# Side-chain changes in a minibinder against a pyridoxamine 5'-phosphate oxidase family protein

Target, a pyridoxamine 5'-phosphate oxidase family protein from Alphaproteobacteria: MSTKEGMRAMQRSGEASSDRQAARFLASAAKVVSSARYCWLVTRSQNGGANARPMGRIRPNADEKDWIIRFVTDGRSRKVLEMRGSGRAELIFQNDGDDAFALLSGAARLLEGRSAFRRHWRDAYGTYFPGQADRENATFVEVTAQRMDLWIRGVTPEPFGLRPIILERSETGRWHVVPDMGTTVVS

Starting minibinder, 68 residues: MIDLAELVEMLSRATNEAEYKEVMKPVRKLFKRQFGDGNREFSEKEFRRFERQAFVIARAIRRIIEES

In silico complex, binder last:
Amino acid sequence: MSTKEGMRAMQRSGEASSDRQAARFLASAAKVVSSARYCWLVTRSQNGGANARPMGRIRPNADEKDWIIRFVTDGRSRKVLEMRGSGRAELIFQNDGDDAFALLSGAARLLEGRSAFRRHWRDAYGTYFPGQADRENATFVEVTAQRMDLWIRGVTPEPFGLRPIILERSETGRWHVVPDMGTTVVS
Amino acid sequence: MIDLAELVEMLSRATNEAEYKEVMKPVRKLFKRQFGDGNREFSEKEFRRFERQAFVIARAIRRIIEES
């Protein structure tokens, strides 16, 4: 049984265990994202650095099946200009009560024009876009997560903050736990 | 005070818990001096929350710069 049959059975057992492990971490990440009242948005600045700000006025809408985070913001803002230029965003969700953080890294897509507005606009947004000019500049952003870094009490390794659980999304959309290279010295 | 970009750089170089603690030692000292002198309610719990948030933000900043 250490033959072809044994190797196939061992491979299937390893894949099922890896899939269960990834599913557990995704469920933990979804809990962090759904419980957060706000997130941090990190964007690439024009000067080669980065800008970070909390996004708390309108709660982002999370599709945790496909891991798409959607939010509305002012299209005239620096953050929109920066995402238009880079096509990337980092989102940090945290639950302070549970000492839990989820860092989602992905492609940022701007949804613009009348069709996008009709599809994604919700009447509740009107409070934050009271004038015609505000509504005309309302811009929807979709961040499609391709990688997650997780720091969750009772789930991720100690000491807290140094060794996240990292998941990456394959070309087929399947999530995998990947090795944490964060203990390696940055060259 | 400590520049956020400089803190990100220092944290990104830590490879183990001991190195991490050494990087954070001057940050913790500065934090206690600034808030301890003007805020008697400073606590270790508040510093740990700041420390964790700063580390995660630093990692995000590093990543978005590297992705460009």
């Amino acid at each position: 049984m250490s033959t072809k049959e044994g190797m196939r059975a061992m491979q299937r057992s390893g894949e099922a265990s890896s899939d269960r492990q990834a599913a557990r971490f995704l469920a933990s990440a979804a809990k962090v994202v759904s419980s957060a009242r706000y997130c941090w948005l990190v964007t690439r600045s024009q000067n080669g650095g980065a800008n970070a700000r909390p996004m708390g006025r309108i709660r982002p809408n999370a599709d945790e099946k496909d891991w798409i985070i959607r939010f509305v913001t002012d299209g005239r803002s620096r953050k929109v200009l920066e995402m238009r230029g880079s096509g990337r965003a980092e989102l940090i969700f945290q639950n302070d009560g549970d000492d839990a953080f989820a860092l989602l890294s992905g492609a940022a897509r701007l949804l613009e024009g009348r069709s996008a507005f009709r599809r994604h606009w919700r009447d509740a947004y009107g409070t934050y876009f009271p004038g015609q000019a505000d509504r005309e500049n309302a811009t929807f952003v979709e961040v499609t997560a391709q990688r997650m870094d997780l720091w969750i009490r009772g789930v991720t390794p100690e000491p807290f903050g140094l060794r996240p659980i990292i998941l990456e999304r394959s070309e087929t959309g399947r999530w995998h736990v990947v090795p944490d290279m964060g203990t390696t010295v940055v060259s | 005070m400590i520049d956020l970009a400089e803190l990100v750089e220092m944290l990104s170089r830590a490879t183990n818990e001991a190195e991490y603690k050494e990087v954070m030692k001057p940050v913790r000292k500065l934090f206690k001096r600034q808030f301890g002198d003007g805020n008697r309610e400073f606590s270790e719990k508040e510093f740990r929350r700041f420390e964790r948030q700063a580390f995660v933000i630093a990692r995000a900043i590093r990543r978005i710069i590297e992705e460009s």

The site lies mainly on the target's β-strands. Target W40, I92, F101, L103 and W151 form a hydrophobic surface, bordered by charged residues including R44, E90, D99, R147 and D149. The starting binder lays helix 3 across it.

All structures and binding outcomes here are computational predictions, based on a model's assessment of the interface and not on measurement. Each round alters the parent, the best design so far. Residues belong to the binder unless identified as the target's.

## Helix 3 on the target's strands

Round 1 makes Q53→S/I61→V/R62→M. In the parent, Q53 hydrogen-bonds to target Q94, I61 rests on target A50, and R62 meets target V186. The variant ranks lower and cannot be placed reliably on the target. The shorter side chains at 53 and 61 may fail to reach their partners.

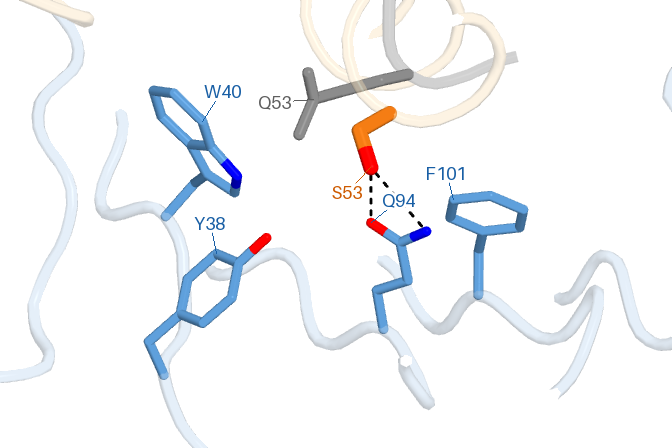
Q53→S near target Y38, W40 and Q94, with the old side chain gray, the new one orange and target residues blue. Throughout, dashed lines are the polar contacts of just the one model drawn; only those that persist from model to model count as bonds in the text.

Round 2 tries F55→I/R63→V/I64→E. F55 lies against target W151, R63 bonds to target S105 and D149, and I64 sits among target V42, R44 and E90. The result is a large predicted loss, with no dependable pose. Removing the salt bridge to target D149 and placing a carboxylate beside target E90 are both plausible causes.

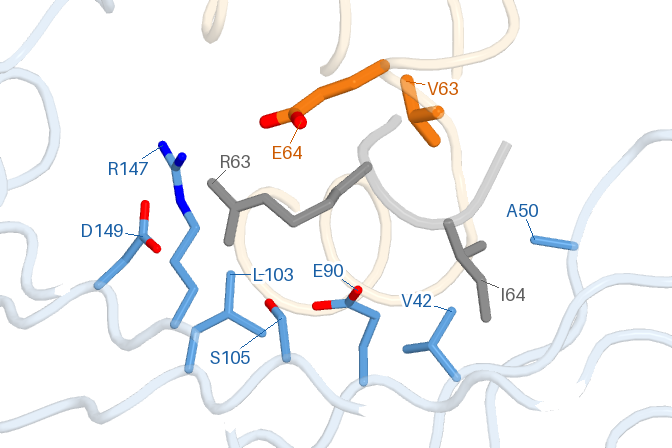
I64→E and R63→V, laid onto the parent's pose, near target V42, E90 and D149.

Round 3 introduces I57→V/R59→M/R62→F. I57 touches target W40 and I92, R59 lies across target L103 and W151 while pairing with target D149, and R62 meets target V186. This set ranks far worse, and its placement is uncertain. Valine may cover less hydrophobic surface, while methionine offers the aspartate no polar partner.

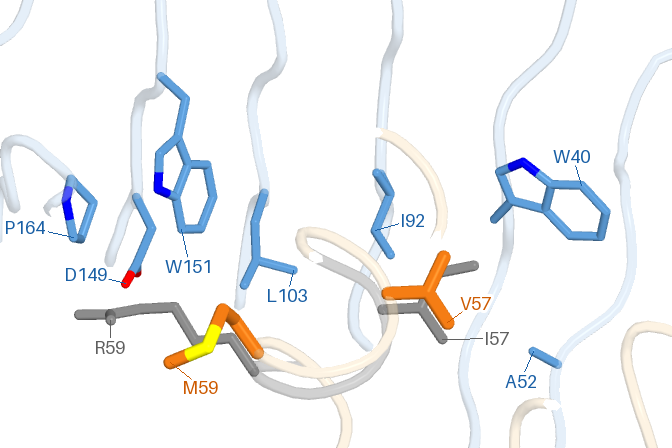
R59→M and I57→V with target W40, I92, D149 and W151.

Round 4 makes T15→N/Q53→L/V56→L. The loop residue T15 only grazes target T183 and T184, Q53 bonds to target Q94, and V56 nestles among target I92, F101 and W151. The combination is computed to be unfavorable. No clear pose emerges, though leucine could be too bulky at 56.

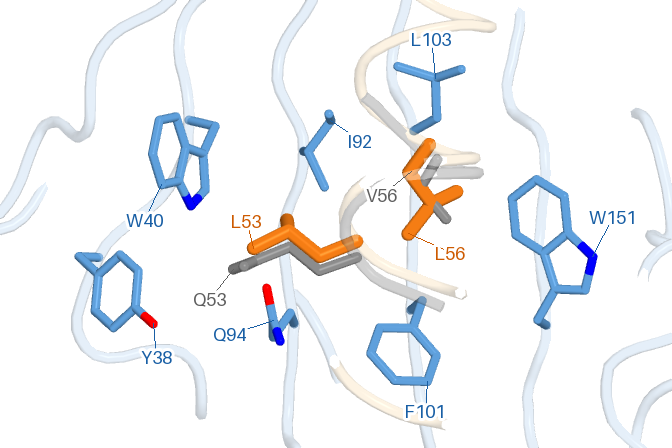
V56→L and Q53→L with target I92, Q94, F101 and W151.

Round 5 tests F47→L/Q53→M/R59→Y. F47 has no stable target contact, Q53 bonds to target Q94, and R59 pairs with target D149 close to the like-charged target R147. The variant is predicted to be advantageous and becomes the parent.

In a shifted pose, M53 contacts target W40, I92, Q94 and F101, and F35 of helix 2 reaches target W40. Y59 lies on target L103, W151 and P164 and hydrogen-bonds to target D149. Methionine probably suits its largely nonpolar surroundings, and tyrosine may satisfy the aspartate without repelling the nearby arginine. Their contributions cannot be separated.

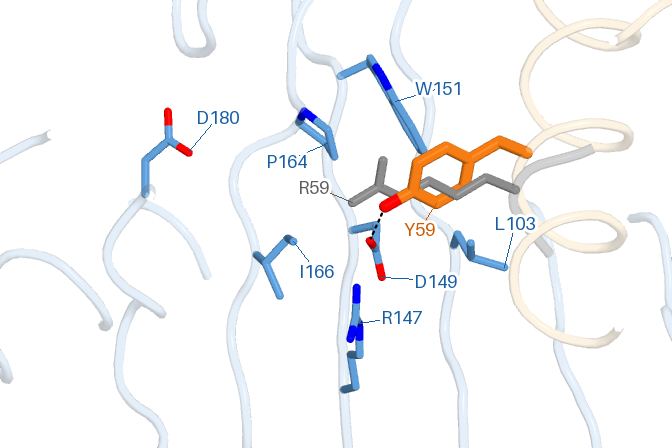
R59→Y with target L103, R147, D149, W151 and P164.

Round 6 applies F55→V/I64→H/E67→Q. F55 touches target W151, F160 and G161, I64 touches target R44, A50 and E90, and E67 forms a salt bridge with target R44. A large predicted loss follows, leaving the pose unresolved. The end of helix 3 may depend on aliphatic packing and that charge pair.

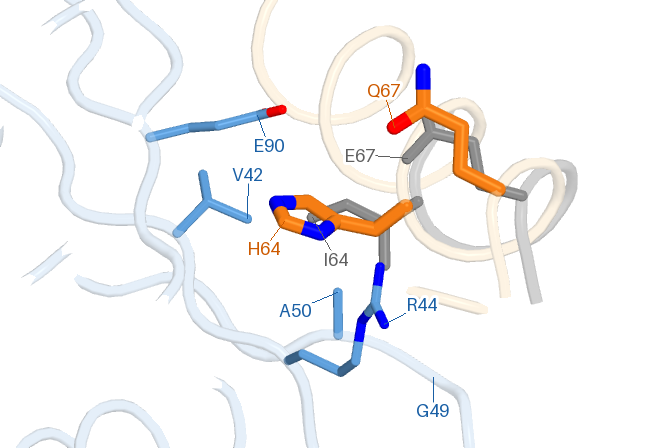
I64→H and E67→Q with target R44, A50 and E90.

## Helix 1 and the edges of the site

Round 7 makes A5→Q/V8→F/F55→L. Neither A5 nor V8, both in helix 1, has a steady target partner, whereas F55 lies against target W151, F160 and G161. The design ranks far higher and is carried forward.

Q5 now hydrogen-bonds to the backbone of target A50 and A52, and F8 rests on target W40 and A52. L55 makes no lasting contact, while R49 gains target Y38 and F50 gains target W40. Recruiting helix 1 probably broadens the interface, and in this combination the ring at 55 is dispensable.

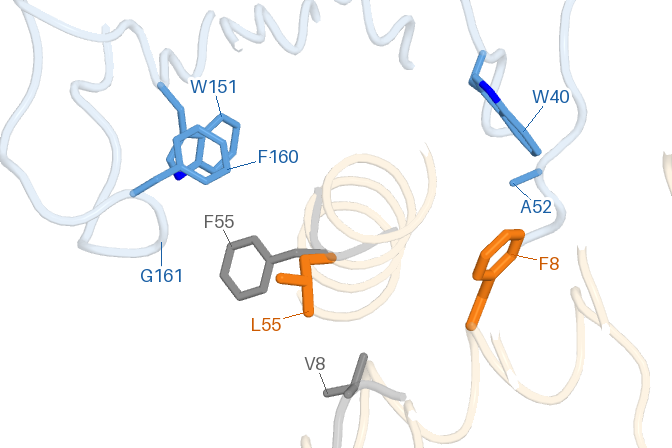
F55→L and V8→F with target W40, A52, W151 and F160.

Round 8 tries R52→A/I64→V/I65→L. R52 lies along target F101 and F160, I64 meets target R44, A50 and E90, and I65 just brushes target G48. The set is predicted to be strongly damaging. Alanine keeps only target F101, V64 loses target A50 but adds a backbone hydrogen bond to target R44, and L65 reaches target G49. Reduced packing at 52 and 64 may outweigh the additions.

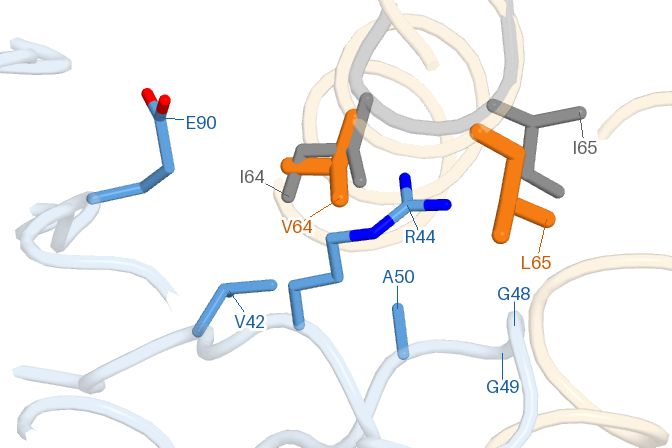
I64→V and I65→L with target R44, G49, A50 and E90.

Round 9 combines F50→L/R52→A/A60→S. F50 contacts target W40, R52 covers target F101 and F160, and A60 faces target L103. The variant ranks far lower. Although S60 hydrogen-bonds to target E90, both L50 and F8 are off target W40, position 52 loses target F160, and Q5 loses its bonds to the target backbone. The new polar contact seems a poor exchange.

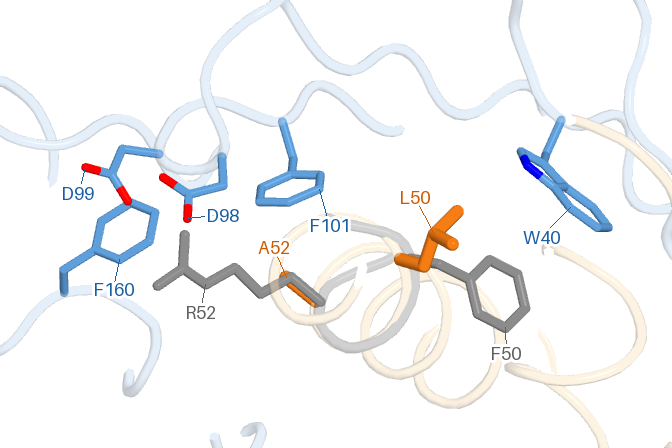
R52→A and F50→L with target W40, F101 and F160.

Round 10 introduces F35→L/Y59→F/R63→Q. F35 sits on target W40 and P54, while Y59 and R63 engage target D149 by a hydrogen bond and a salt bridge, respectively. The outcome is computed to be highly unfavorable, with no trustworthy pose. Removing both the hydroxyl and the positive charge may leave that aspartate unsatisfied.

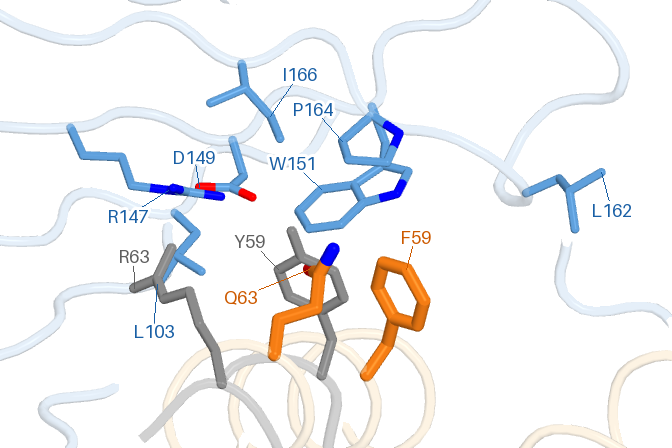
Y59→F and R63→Q with target R147, D149 and W151.

Round 11 makes R49→K/R52→A. R49 contacts target Y38 and Q94 and pairs with target D96, and R52 spans target F101 and F160. The predicted loss is large. K49 hydrogen-bonds to target Q94 and D96 through backbone atoms but lacks the salt bridge, and alanine again misses target F160. The arginines may supply packing surface as well as charge.

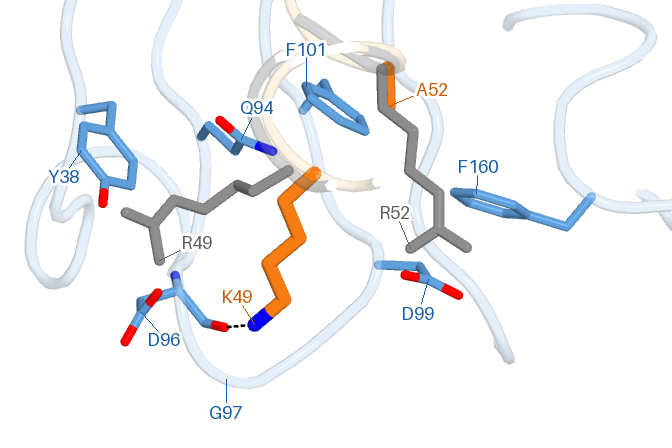
R49→K and R52→A with target Y38, D96, F101 and F160.

Round 12 tests Q5→K/R49→N/I61→M. Q5 bonds to the backbone of target A50 and A52, R49 pairs with target D96, and I61 touches target A50. The design ranks worse. In an altered pose, N49 bonds to target D99 and M61 retains target A50, but K5 only skims the surface and F8 loses its partners. Disengagement of helix 1 is a likely cost.

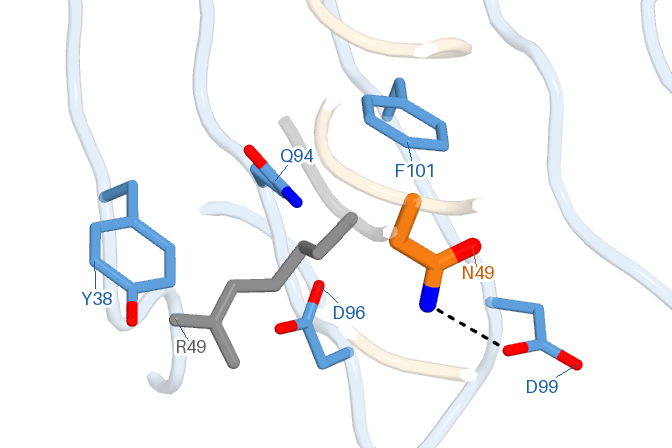
R49→N with target D96, D99 and F101.

Round 13 applies R52→H/I64→M/S68→K. R52 rests on target F101 and F160, I64 rests on target R44, A50 and E90, and the terminal S68 has no steady partner. This variant ranks far below the parent. H52 keeps its aromatic neighbors and bonds to target D99, M64 extends to target V42 and R88, and K68 stays free. These contacts do not explain the loss, though F8, F35 and R49 each give up some packing.

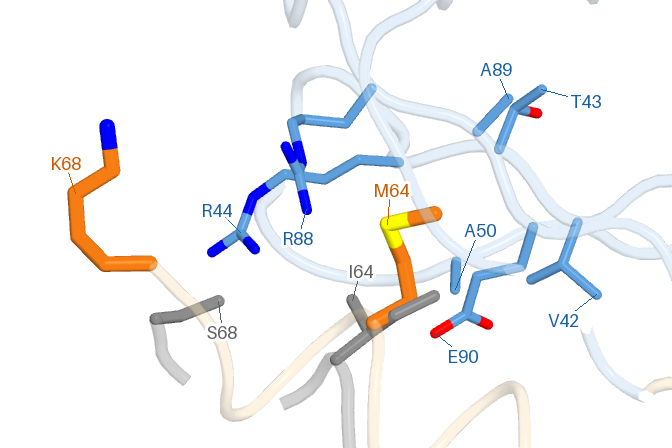
I64→M and S68→K with target V42, R44, R88 and E90.

Round 14 tries R49→K/F50→L/E67→R. R49 and E67 form salt bridges with target D96 and R44, respectively, and F50 meets target W40. The changes are predicted to be very damaging. The pose moves and those interactions disappear, along with Q5's bonds to the target backbone. R67 pairs with target E90 but sits near the positive target R88, which may offset that attraction.

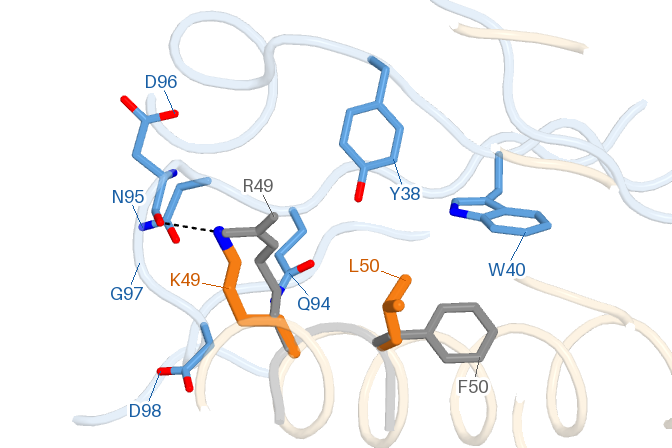
R49→K and F50→L with target Y38, W40 and D96.

Round 15 makes M53→Q/I61→T/I64→V. M53 lies among target W40, I92, Q94 and F101, both isoleucines touch target A50, and I64 also meets target R44 and E90. The result is a large predicted loss. Q53 hydrogen-bonds to target Y38 and Q94 but leaves target I92, while T61 and V64 keep their neighbors. As in round 5, nonpolar packing at 53 appears preferable, although the smaller side chains at 61 and 64 may also matter.

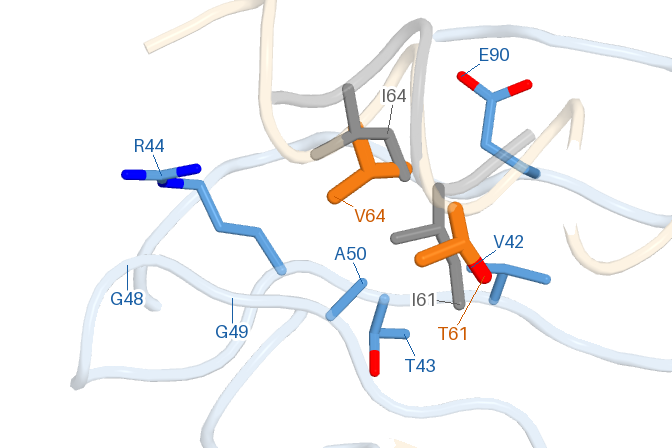
I64→V and I61→T with target R44, A50 and E90.

## Helix 2 and its neighboring helices

Round 16 introduces Y20→R/V27→A at helix 2 positions that have no persistent target contact. The pair gives a predicted gain and becomes the parent. Neither new residue engages the target, but F31, Q34 and F35 gain target W40, P54 and Y38, respectively. Meanwhile R49 leaves target Y38 and F50 leaves target W40. The effect is presumably indirect, perhaps through how helix 2 settles against the other helices.

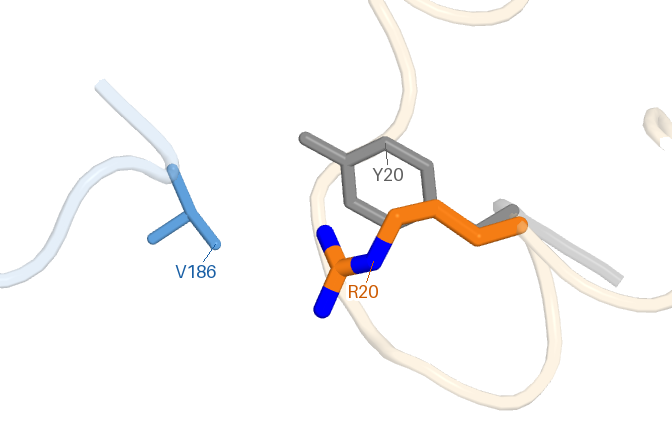
Y20→R with target V186.

Round 17 tests F35→W/F50→Y. F35 contacts target Y38, W40 and P54, and F50 now touches target Y38. The variant ranks lower. W35 keeps only target W40, Y50 has no stable partner, and F31 and Q34 lose their recently gained contacts. The larger, more polar rings may fit this patch poorly.

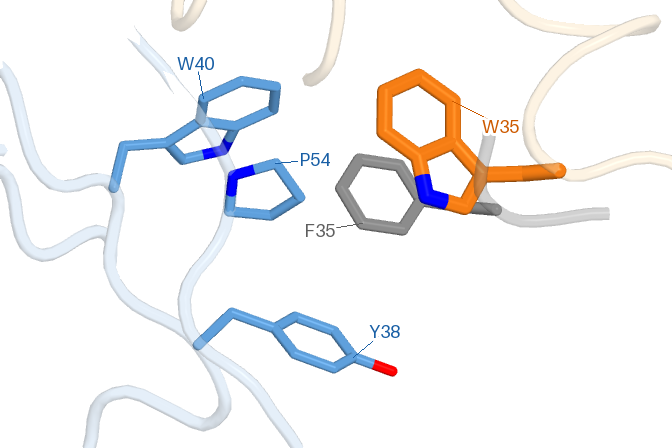
F35→W with target Y38, W40 and P54.

Round 18 makes Q5→F/A60→N/R62→Q. Q5 bonds to the target backbone, A60 faces target L103, and R62 touches target S187. The set is computed to be strongly unfavorable. F5 rests on target N51 without hydrogen bonds, N60 bonds to target E90, and Q62 disengages. The pose shifts and helix 2 loses contacts, possibly because asparagine needs more room or helix 1 loses its polar anchor.

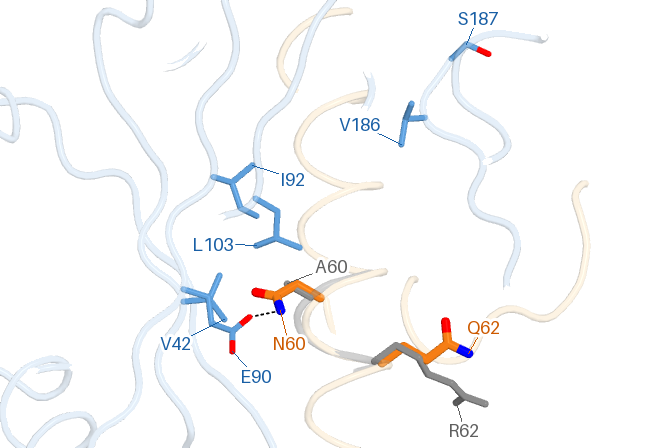
A60→N and R62→Q with target V42, E90, L103 and S187.

## The whole interface

The best design comes from round 16 and carries A5→Q/V8→F/Y20→R/V27→A/F47→L/Q53→M/F55→L/R59→Y. It ranks far better than the start, and its interface is predicted with confidence.

Final sequence: MIDLQELFEMLSRATNEAERKEVMKPARKLFKRQFGDGNREFSEKELRRFERMALVIAYAIRRIIEES

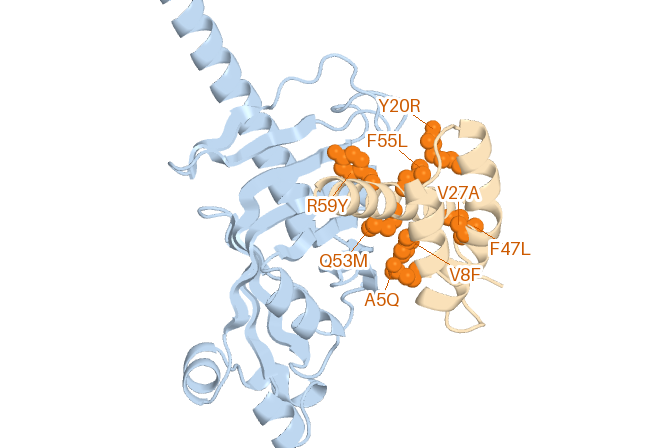
The final complex, with the target pale blue, the binder pale orange and side chains that differ from the start as orange spheres.

Because every round combines changes, preferences at single positions are inferences. The predictions favor a nonpolar center on helix 3, with M53, V56 and I57 covering target W40, I92, F101 and W151, and a small A60 against target L103. Beside it, they favor tyrosine at 59 and arginine at 63 as partners for target D149. Long arginines at 49 and 52 suit the acidic and aromatic edge around target D99 and F160, while I64 and an acidic E67 suit the opposite edge at target R44.

The predictions also favor support from the other helices: glutamine at 5 to bond with the target backbone, and phenylalanines at 8, 31, 35 and 50 around target Y38 and W40. They argue against shortening the arginines at 49, 52 and 63, replacing I64, enlarging A60 with polar groups, or trading hydrophobic packing for an extra hydrogen bond.